Sequence variants of a minibinder against a C-type lysozyme inhibitor domain-containing protein

The target is a C-type lysozyme inhibitor domain-containing protein from Pseudomonadota.

Target sequence: MRFDIWRRARAVLLLLGVLLSGACTDRGEPARNNEGERASMAPAPGRAGSTFVYECGDGLRFTARIEGETAWLFLPSGTISLPHVEAASGAKYSDGSVTFWSKGESAMLEGGNQPRTECSNNRAEAIWEDAKLRGADFRATGNEPGWYLEISREYGILLVTAYGTERYEFAPTEPSSDSALRKTTYKAAQAGHELTVTLEGRDCADSMSGAKFETTVTVMIDGNKLTGCGRPLH

Starting binder sequence: MDFELLEKEEIEFEGKELYLVRARRGDKEAYFIVDPSEPPKVHALPPSELSKEISELDEEEWEELRENAREFVSQ

The predicted pose of the binder on its target:
Amino acid sequence: MRFDIWRRARAVLLLLGVLLSGACTDRGEPARNNEGERASMAPAPGRAGSTFVYECGDGLRFTARIEGETAWLFLPSGTISLPHVEAASGAKYSDGSVTFWSKGESAMLEGGNQPRTECSNNRAEAIWEDAKLRGADFRATGNEPGWYLEISREYGILLVTAYGTERYEFAPTEPSSDSALRKTTYKAAQAGHELTVTLEGRDCADSMSGAKFETTVTVMIDGNKLTGCGRPLH
Amino acid sequence: MDFELLEKEEIEFEGKELYLVRARRGDKEAYFIVDPSEPPKVHALPPSELSKEISELDEEEWEELRENAREFVSQ
Repeated sequence: MRFDIWRRARAVLLLLGVLLSGACTDRGEPARNNEGERASMAPAPGRAGSTFVYECGDGLRFTARIEGETAWLFLPSGTISLPHVEAASGAKYSDGSVTFWSKGESAMLEGGNQPRTECSNNRAEAIWEDAKLRGADFRATGNEPGWYLEISREYGILLVTAYGTERYEFAPTEPSSDSALRKTTYKAAQAGHELTVTLEGRDCADSMSGAKFETTVTVMIDGNKLTGCGRPLH
Repeated sequence: MDFELLEKEEIEFEGKELYLVRARRGDKEAYFIVDPSEPPKVHALPPSELSKEISELDEEEWEELRENAREFVSQ
């Protein structure tokens, strides 16, 4: 019984990434598009996948979204999609002109008129880009205990607390705003839980990383208060 | 009030590497999230058979737990 709890706690933490991807799937179920649109367009919303933010030795920075057998690269020059090809290690994607090859936290990008460059994943930024690609409009995070919040007009409000061991979901909610106070409030209730989220247009620095944000965030969940920082994802 | 630290596993939350630690006191168990940075941080996960005992720790006891947990996850 105790070992089952430990395994369940571990499984809950691991599933947070999957559940967040799955939540996008529910809210962003892809509309049936033309076959050519899938081959040349941005990835369909709500599809499960992995997101990375690569920072490269030549100063290039780009987002990669891996969905099934396709890598979507959001480059400064535009968005491209690359099919998977076989490789001895890691994951390799190429259209014959551009090659993207990832292994662990590292990747290589080569092609077109670009010489080969080596890149590293920025895990912290990848989390924020993943939320954006999953359809969140606002994200916040806080510490001690660790928590994060995502607000989407499409899938509602996701709150994850206690380092990922507690998860709360609420239906899409219209906020009330006070422009004079630079304050926006969401109130929601679902499954016996009550939520109030207050966004204030006041500069905020994350207490652990020092990262700077334009929004101070207060969350009340069932009478418990969480504080942190956030920003819009658009 | 000594906690016996039994197991550790590296986890990730919000891009940071942390440890999930299973601990015991007598025949009761608890789970902690441990950040081994400086200073070390420990968060007790609810629900716990040891909730009362954990809630009664004073600051000296918390500091000892944080240092023991940092040492444990560094092994």

All structures and binding outcomes described here are computed predictions, not measurements.

1. F13->Y and E49->L have the following predicted consequence for complex formation: a loss relative to the starting design, which serves as the reference. In the binder's first strand, F13 lies against target G146, W147, Y148, Y163 and G164. Tyrosine adds a hydrogen bond to the W147 backbone but leaves Y148, the pose shifts, and binder E14 loses its hydrogen bond to target T141. The hydroxyl may be hard to accommodate, although the loop change at 49, away from the target, is not tested separately.

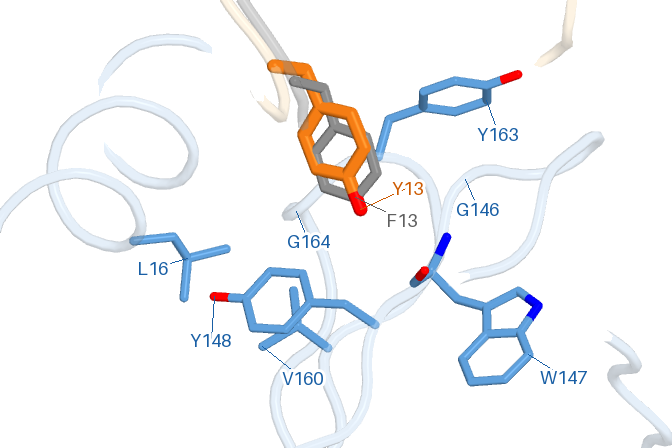
F13->Y among target G146, W147, Y148 and Y163, with the old side chain gray, the new one orange and target residues blue. Throughout, dashed lines are the polar contacts of just the one model drawn; only those that persist from model to model count as bonds in the text.

2. E14->Y, E29->N and Y31->S give what is predicted to be a much poorer binder than the reference. No reliable complex emerges. The changes remove binder E14, a loop residue that forms a salt bridge with target R139 and a hydrogen bond with T141, and the third-strand ring of binder Y31, which rests on target W6. Either loss could matter, whereas binder E29 has no lasting contact to lose.

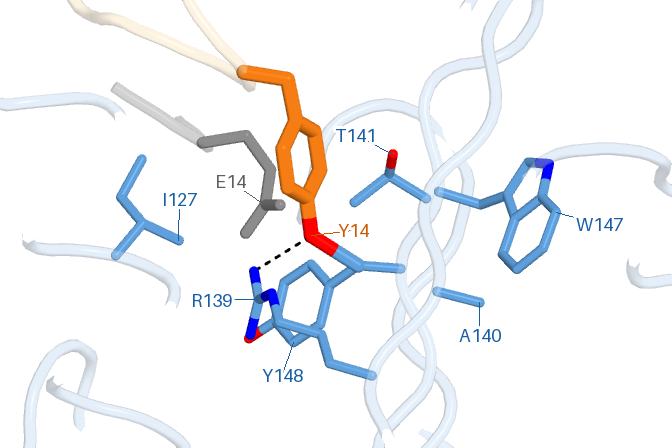
E14->Y beside target R139, T141 and Y148.

3. With L18->F, K41->Y and A44->Q, the binder is expected to bind much more tightly. In the second strand, F18 keeps the leucine's contact with target Y163 and also reaches M208. In the fourth, Y41 gives up the lysine's salt bridge to target E144 and its contact with M208, but lies across E144, P145 and Y163. Binder Q44 stays clear of the target. In the shifted pose, binder K16 pairs with target D206, while binder D35 comes near the like charge of target E144. The two rings plausibly cover this surface better, though no change is isolated. This variant becomes the reference.

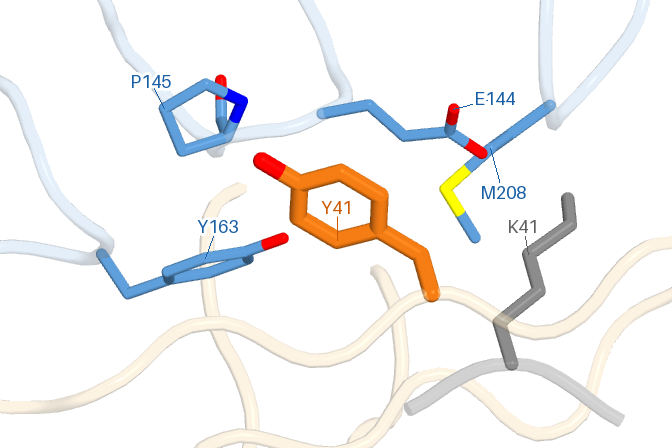
K41->Y near target E144, P145, Y163 and M208.

4. F13->M alone has a large predicted effect on complex formation: a loss. The binder no longer finds a well-defined position on the target. In the reference, its phenylalanine contacts target G146, W147, Y148, V160, Y163 and G164. Methionine is also hydrophobic, so the site appears to need a flat, rigid ring as well as nonpolar bulk.

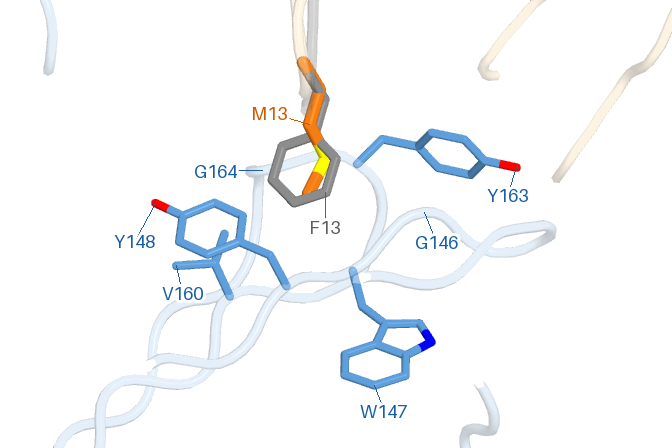
F13->M among target W147, Y148, V160 and Y163.

5. K16->R, F18->L and Y41->K yield a binder modelled as far weaker than the reference. Binder K16, in the second strand, has a hydrogen bond to target N143 and a salt bridge to D206; arginine keeps neither and only grazes the surface. The two reversions give up target M208 at binder position 18, and target P145 and Y163 at position 41. Restoring the salt bridge to target E144 does not compensate, which is consistent with the rings being useful, although the arginine may share responsibility.

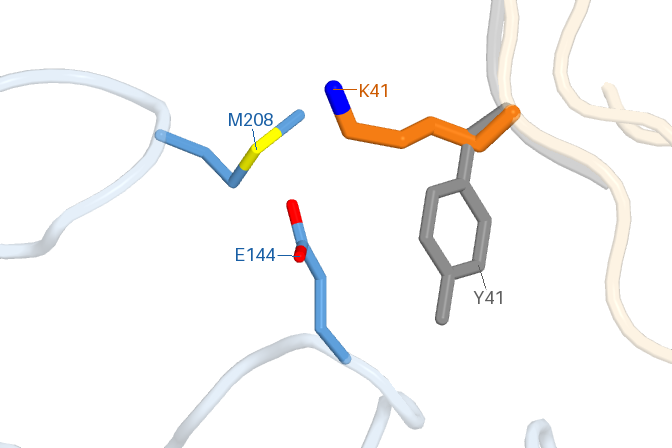
Y41->K near target E144 and M208, with the old binder laid onto the new pose.

6. With F13->V, the binder is expected to bind much less tightly. The model cannot place it with confidence. Short, branched valine probably cannot span the space between target Y148, V160 and Y163 that the phenyl ring fills.

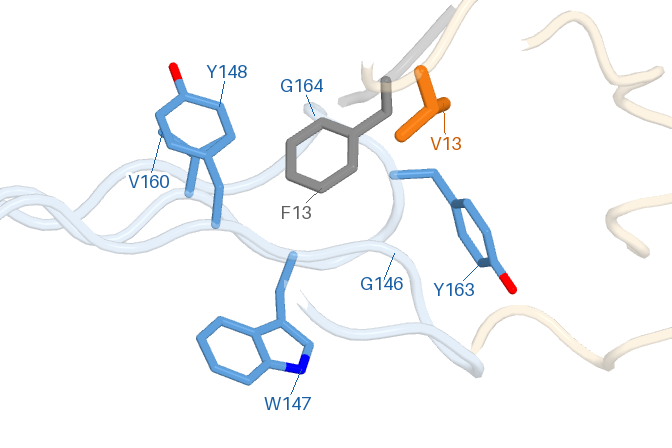
F13->V among target G146, Y148, V160 and Y163.

7. For E7->V and E14->Q, the predicted consequence for complex formation is a large loss. Binder position 7, in the first strand, no longer touches target W6. Binder Q14 still hydrogen-bonds to target R139, but forms neither the salt bridge nor the hydrogen bond to T141. As the pose moves, binder K16 loses target N143 and D206, and binder F18 loses target M208. Since glutamine nearly matches glutamate in shape, the charge at 14 may be what counts, though the valine could contribute.

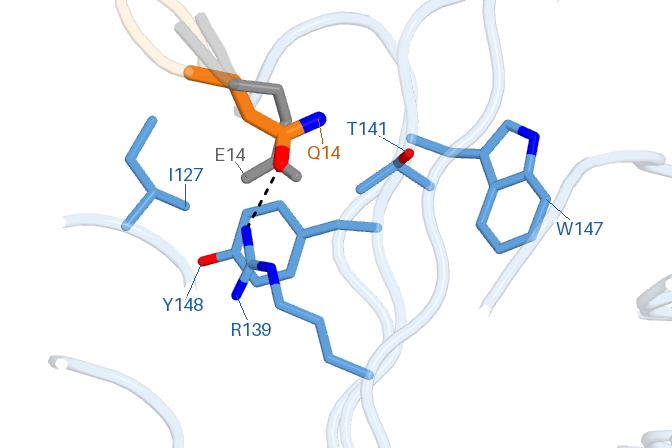
E14->Q beside target R139, T141 and Y148.

8. F13->Y on its own gives a binder predicted to be much poorer than the reference. The tyrosine again hydrogen-bonds to the backbone of target W147, this time keeping Y148 but losing V160. Binder E14 loses its hydrogen bond to target T141, and binder K16 its links to target N143 and D206. New bonds from binder E17 to target R123 and from binder Y41 to target Y163 do not offset this. The extra hydroxyl seems to unsettle the neighboring polar contacts.

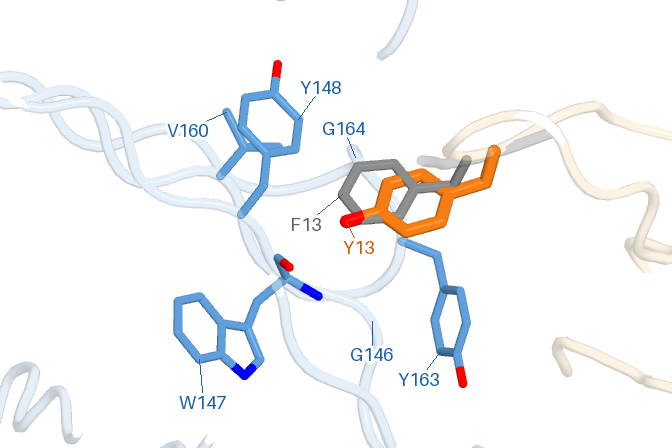
F13->Y among target W147, Y148, V160 and Y163.

9. With G15->A and S74->L, the binder is expected to bind more tightly. Binder G15, in the loop between the first two strands, only brushes target I127, whereas alanine rests against R123 and A124 of the same target helix. Its methyl group may fill a small gap and stiffen the loop. Binder position 74, in the second helix, has no persistent target contact, but an indirect effect cannot be excluded. Both changes enter the reference.

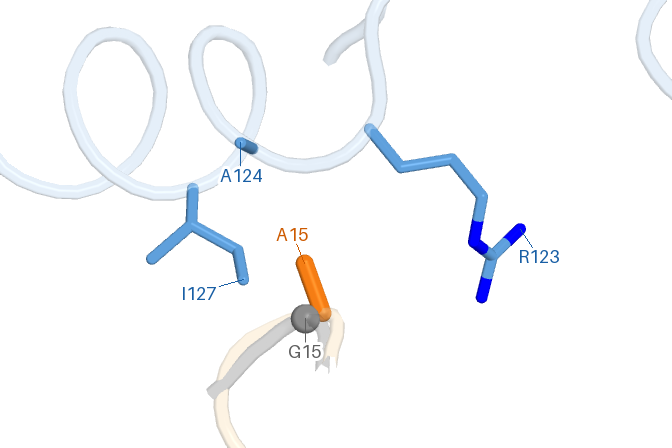
G15->A facing target R123, A124 and I127.

10. I11->Y has the following predicted consequence for complex formation: a gain. The isoleucine, in the binder's first strand, makes no lasting contact, while tyrosine hydrogen-bonds to the backbone of target Y163. Binder L45 and P46 also settle against target T165 and E166. The longer side chain appears to add an anchor without displacing F13 of the binder. This variant becomes the reference.

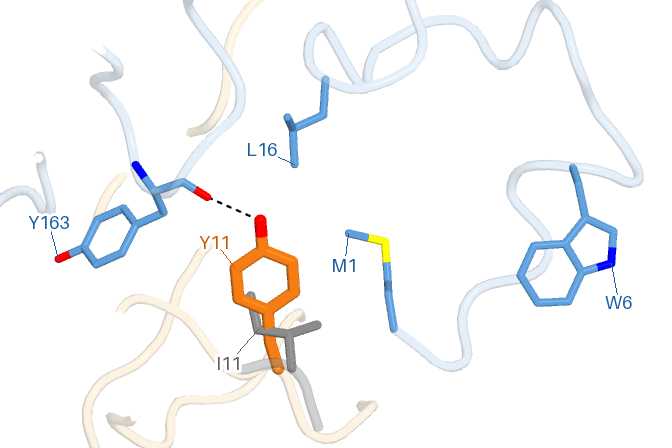
I11->Y with target M1, W6, L16 and Y163.

11. A15->M and I33->V give what is modelled as a much weaker binder than the reference. Binder M15 adds target I127 to the alanine's contacts, but the pose shifts and the adjacent K16 loses target N143, D206 and M208. Binder V33, in the third strand, still touches target Y163. Methionine may push the loop out of place, or the smaller valine may give Y163 less support; the variant does not distinguish these.

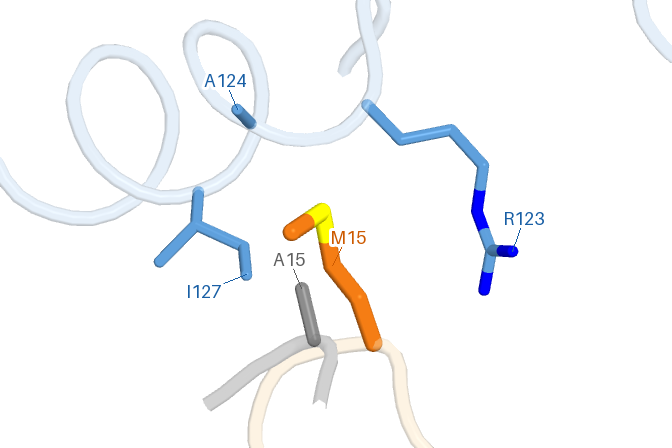
A15->M facing target R123, A124 and I127.

12. With Y11->L, F18->V and S48->F, the binder is expected to bind far less tightly. No dependable binding mode is found. Binder L11 lacks the hydroxyl that presumably bonds to the target Y163 backbone, and binder V18 is much smaller than the ring spanning target Y163 and M208. Weakening both contacts with Y163 is a plausible cause, though the phenylalanine at binder loop position 48, previously out of contact, may also interfere.

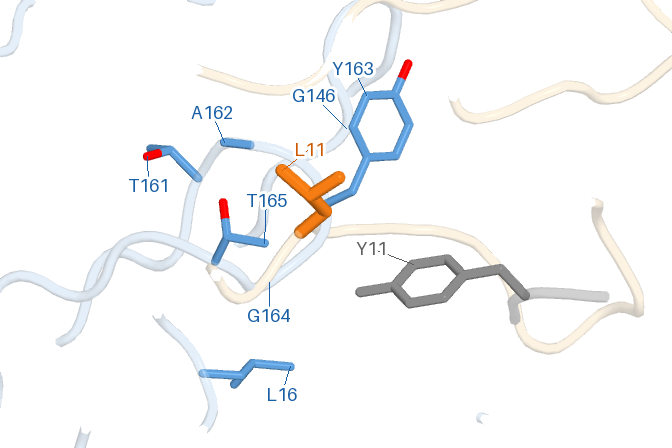
Y11->L near target A162, Y163 and G164, with the variant laid onto the earlier design's pose.

13. For F13->Q, Y41->Q and L45->I, the predicted consequence for complex formation is a large loss. Binder Q13 retains only target Y163 and G164. Binder Q41 hydrogen-bonds to target E144 but leaves P145, and binder loop residue 45 moves from target T165 to L13. The displaced pose also costs contacts at binder positions 14, 15 and 16. Polar amides seem poor substitutes for the rings, although the three effects cannot be separated.

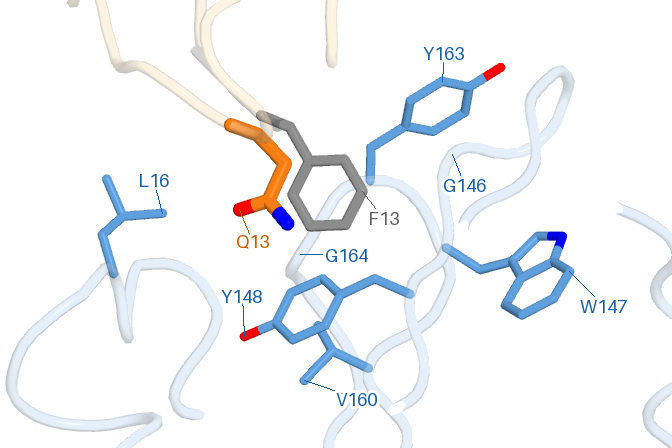
F13->Q among target W147, Y148, Y163 and G164.

14. E9->A, F13->Y and E14->L give a binder predicted to be poorer than the reference. Binder E9, in the first strand, hydrogen-bonds to the backbone of target R2 and F3; alanine touches target W6 instead. Binder Y13 loses target W147 and Y148. Binder L14 trades the bonds to target R139 and T141 for nonpolar contact with I127, while keeping Y148. The pose shifts, and new contacts with target I5, W6 and A9 may partly cushion these losses.

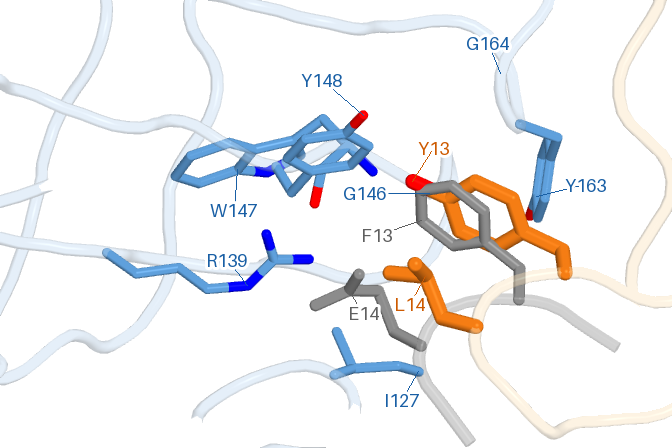
F13->Y and E14->L near target I127, R139, Y148 and Y163.

15. With I33->V, D35->W and P47->V, the binder is expected to bind much less tightly. Binder W35, in the third strand, removes the like-charge approach to target E144 and reaches M208. Binder V47 touches target A9, and binder V33 keeps target Y163. Binder Y41 gains a hydrogen bond to target Y163 but leaves P145. These mostly favorable-looking contacts do not explain the result.

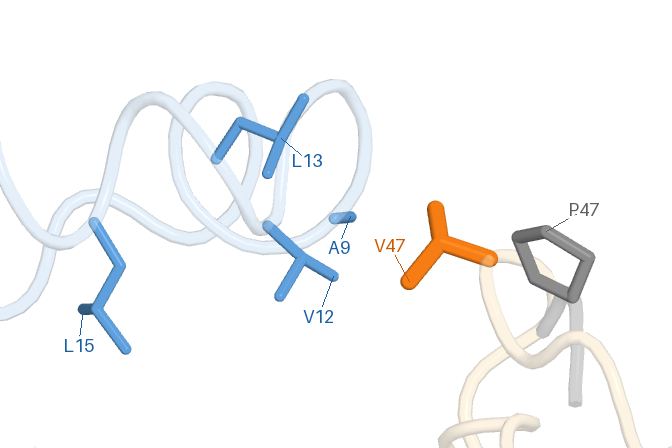
P47->V near target A9, V12, L13 and L15.

16. For H43->V, the predicted consequence for complex formation is essentially no difference. In the binder's fourth strand, histidine touches target P145 and Y163, and valine keeps only Y163. The pose adjusts so that binder L45 also meets target Y163, perhaps making up the shortfall. The reference keeps its histidine.

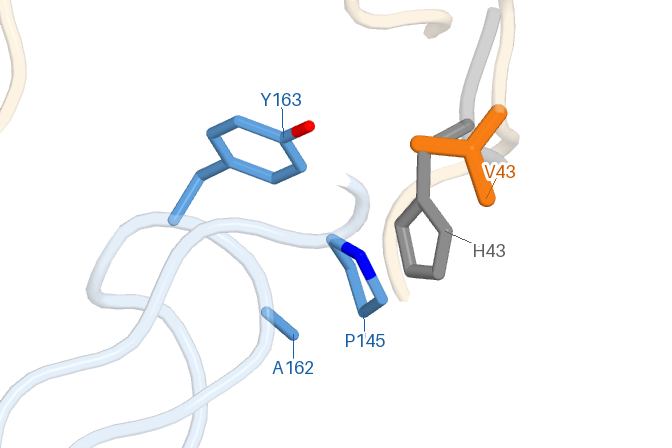
H43->V beside target P145, A162 and Y163.

17. F18->I, L20->T and Y41->F give what is predicted to be a weaker binder than the reference. Binder I18 loses target M208, and binder T20, in the same strand, loses target F3. Binder F41 holds target E144 and P145 and adds Y163. In the shifted pose, binder D35 hydrogen-bonds to target Y163, but binder K16 leaves target D206 and M208. Because the ring at 41 keeps its contacts, the changes at 18 and 20 are the likelier causes.

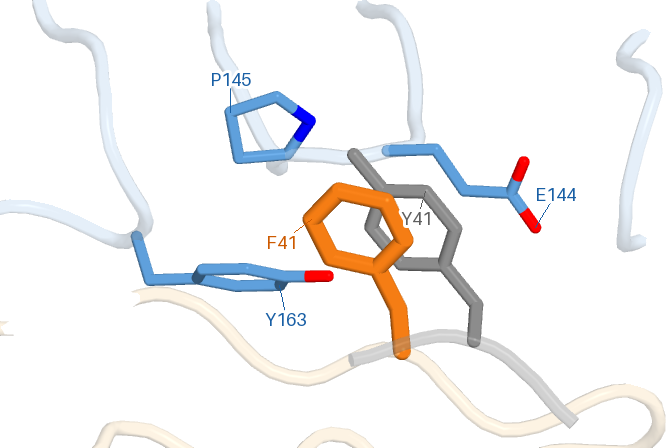
Y41->F beside target E144, P145 and Y163.

The best design overall is variant 10, which carries I11->Y, G15->A, L18->F, K41->Y, A44->Q and S74->L. Its interface is modelled with confidence, and it is predicted to bind far better than the starting design.

Final binder sequence: MDFELLEKEEYEFEAKEFYLVRARRGDKEAYFIVDPSEPPYVHQLPPSELSKEISELDEEEWEELRENAREFVLQ

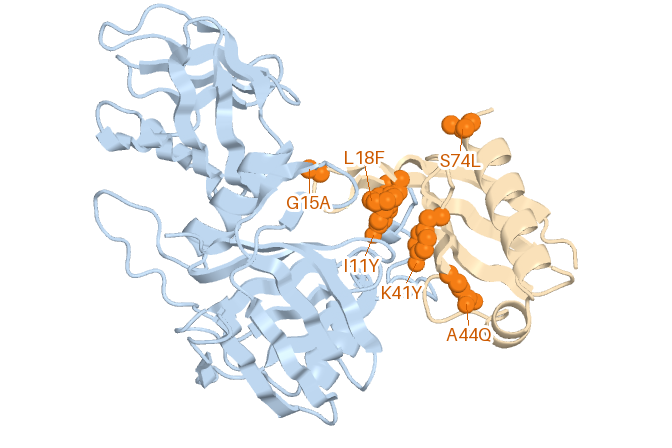
The final complex, with the target pale blue, the binder pale orange and side chains that differ from the start as orange spheres.

The predictions most clearly favor phenylalanine at binder position 13, set among target G146, W147, Y148, Y163 and G164. Methionine, valine and tyrosine each fare far worse as single changes. Around it, they favor further aromatic residues: tyrosine at binder position 11 to bond with the target Y163 backbone and, on evidence from combined changes, phenylalanine at 18 against target Y163 and M208 and tyrosine at 41 over target E144 and P145.

Beside this aromatic patch, the predictions favor glutamate at binder position 14 for target R139 and T141, a small alanine at 15 against the target helix, and lysine at 16 for target N143 and D206. Many variants with weaker predicted binding lose these polar bonds even when the changes lie elsewhere. Binder position 43 tolerates valine, while both variants with valine at 33 fare badly, each alongside other changes. The predictions argue against shrinking the rings, removing the charge at 14, or adding contacts that displace binder residues 13 to 16.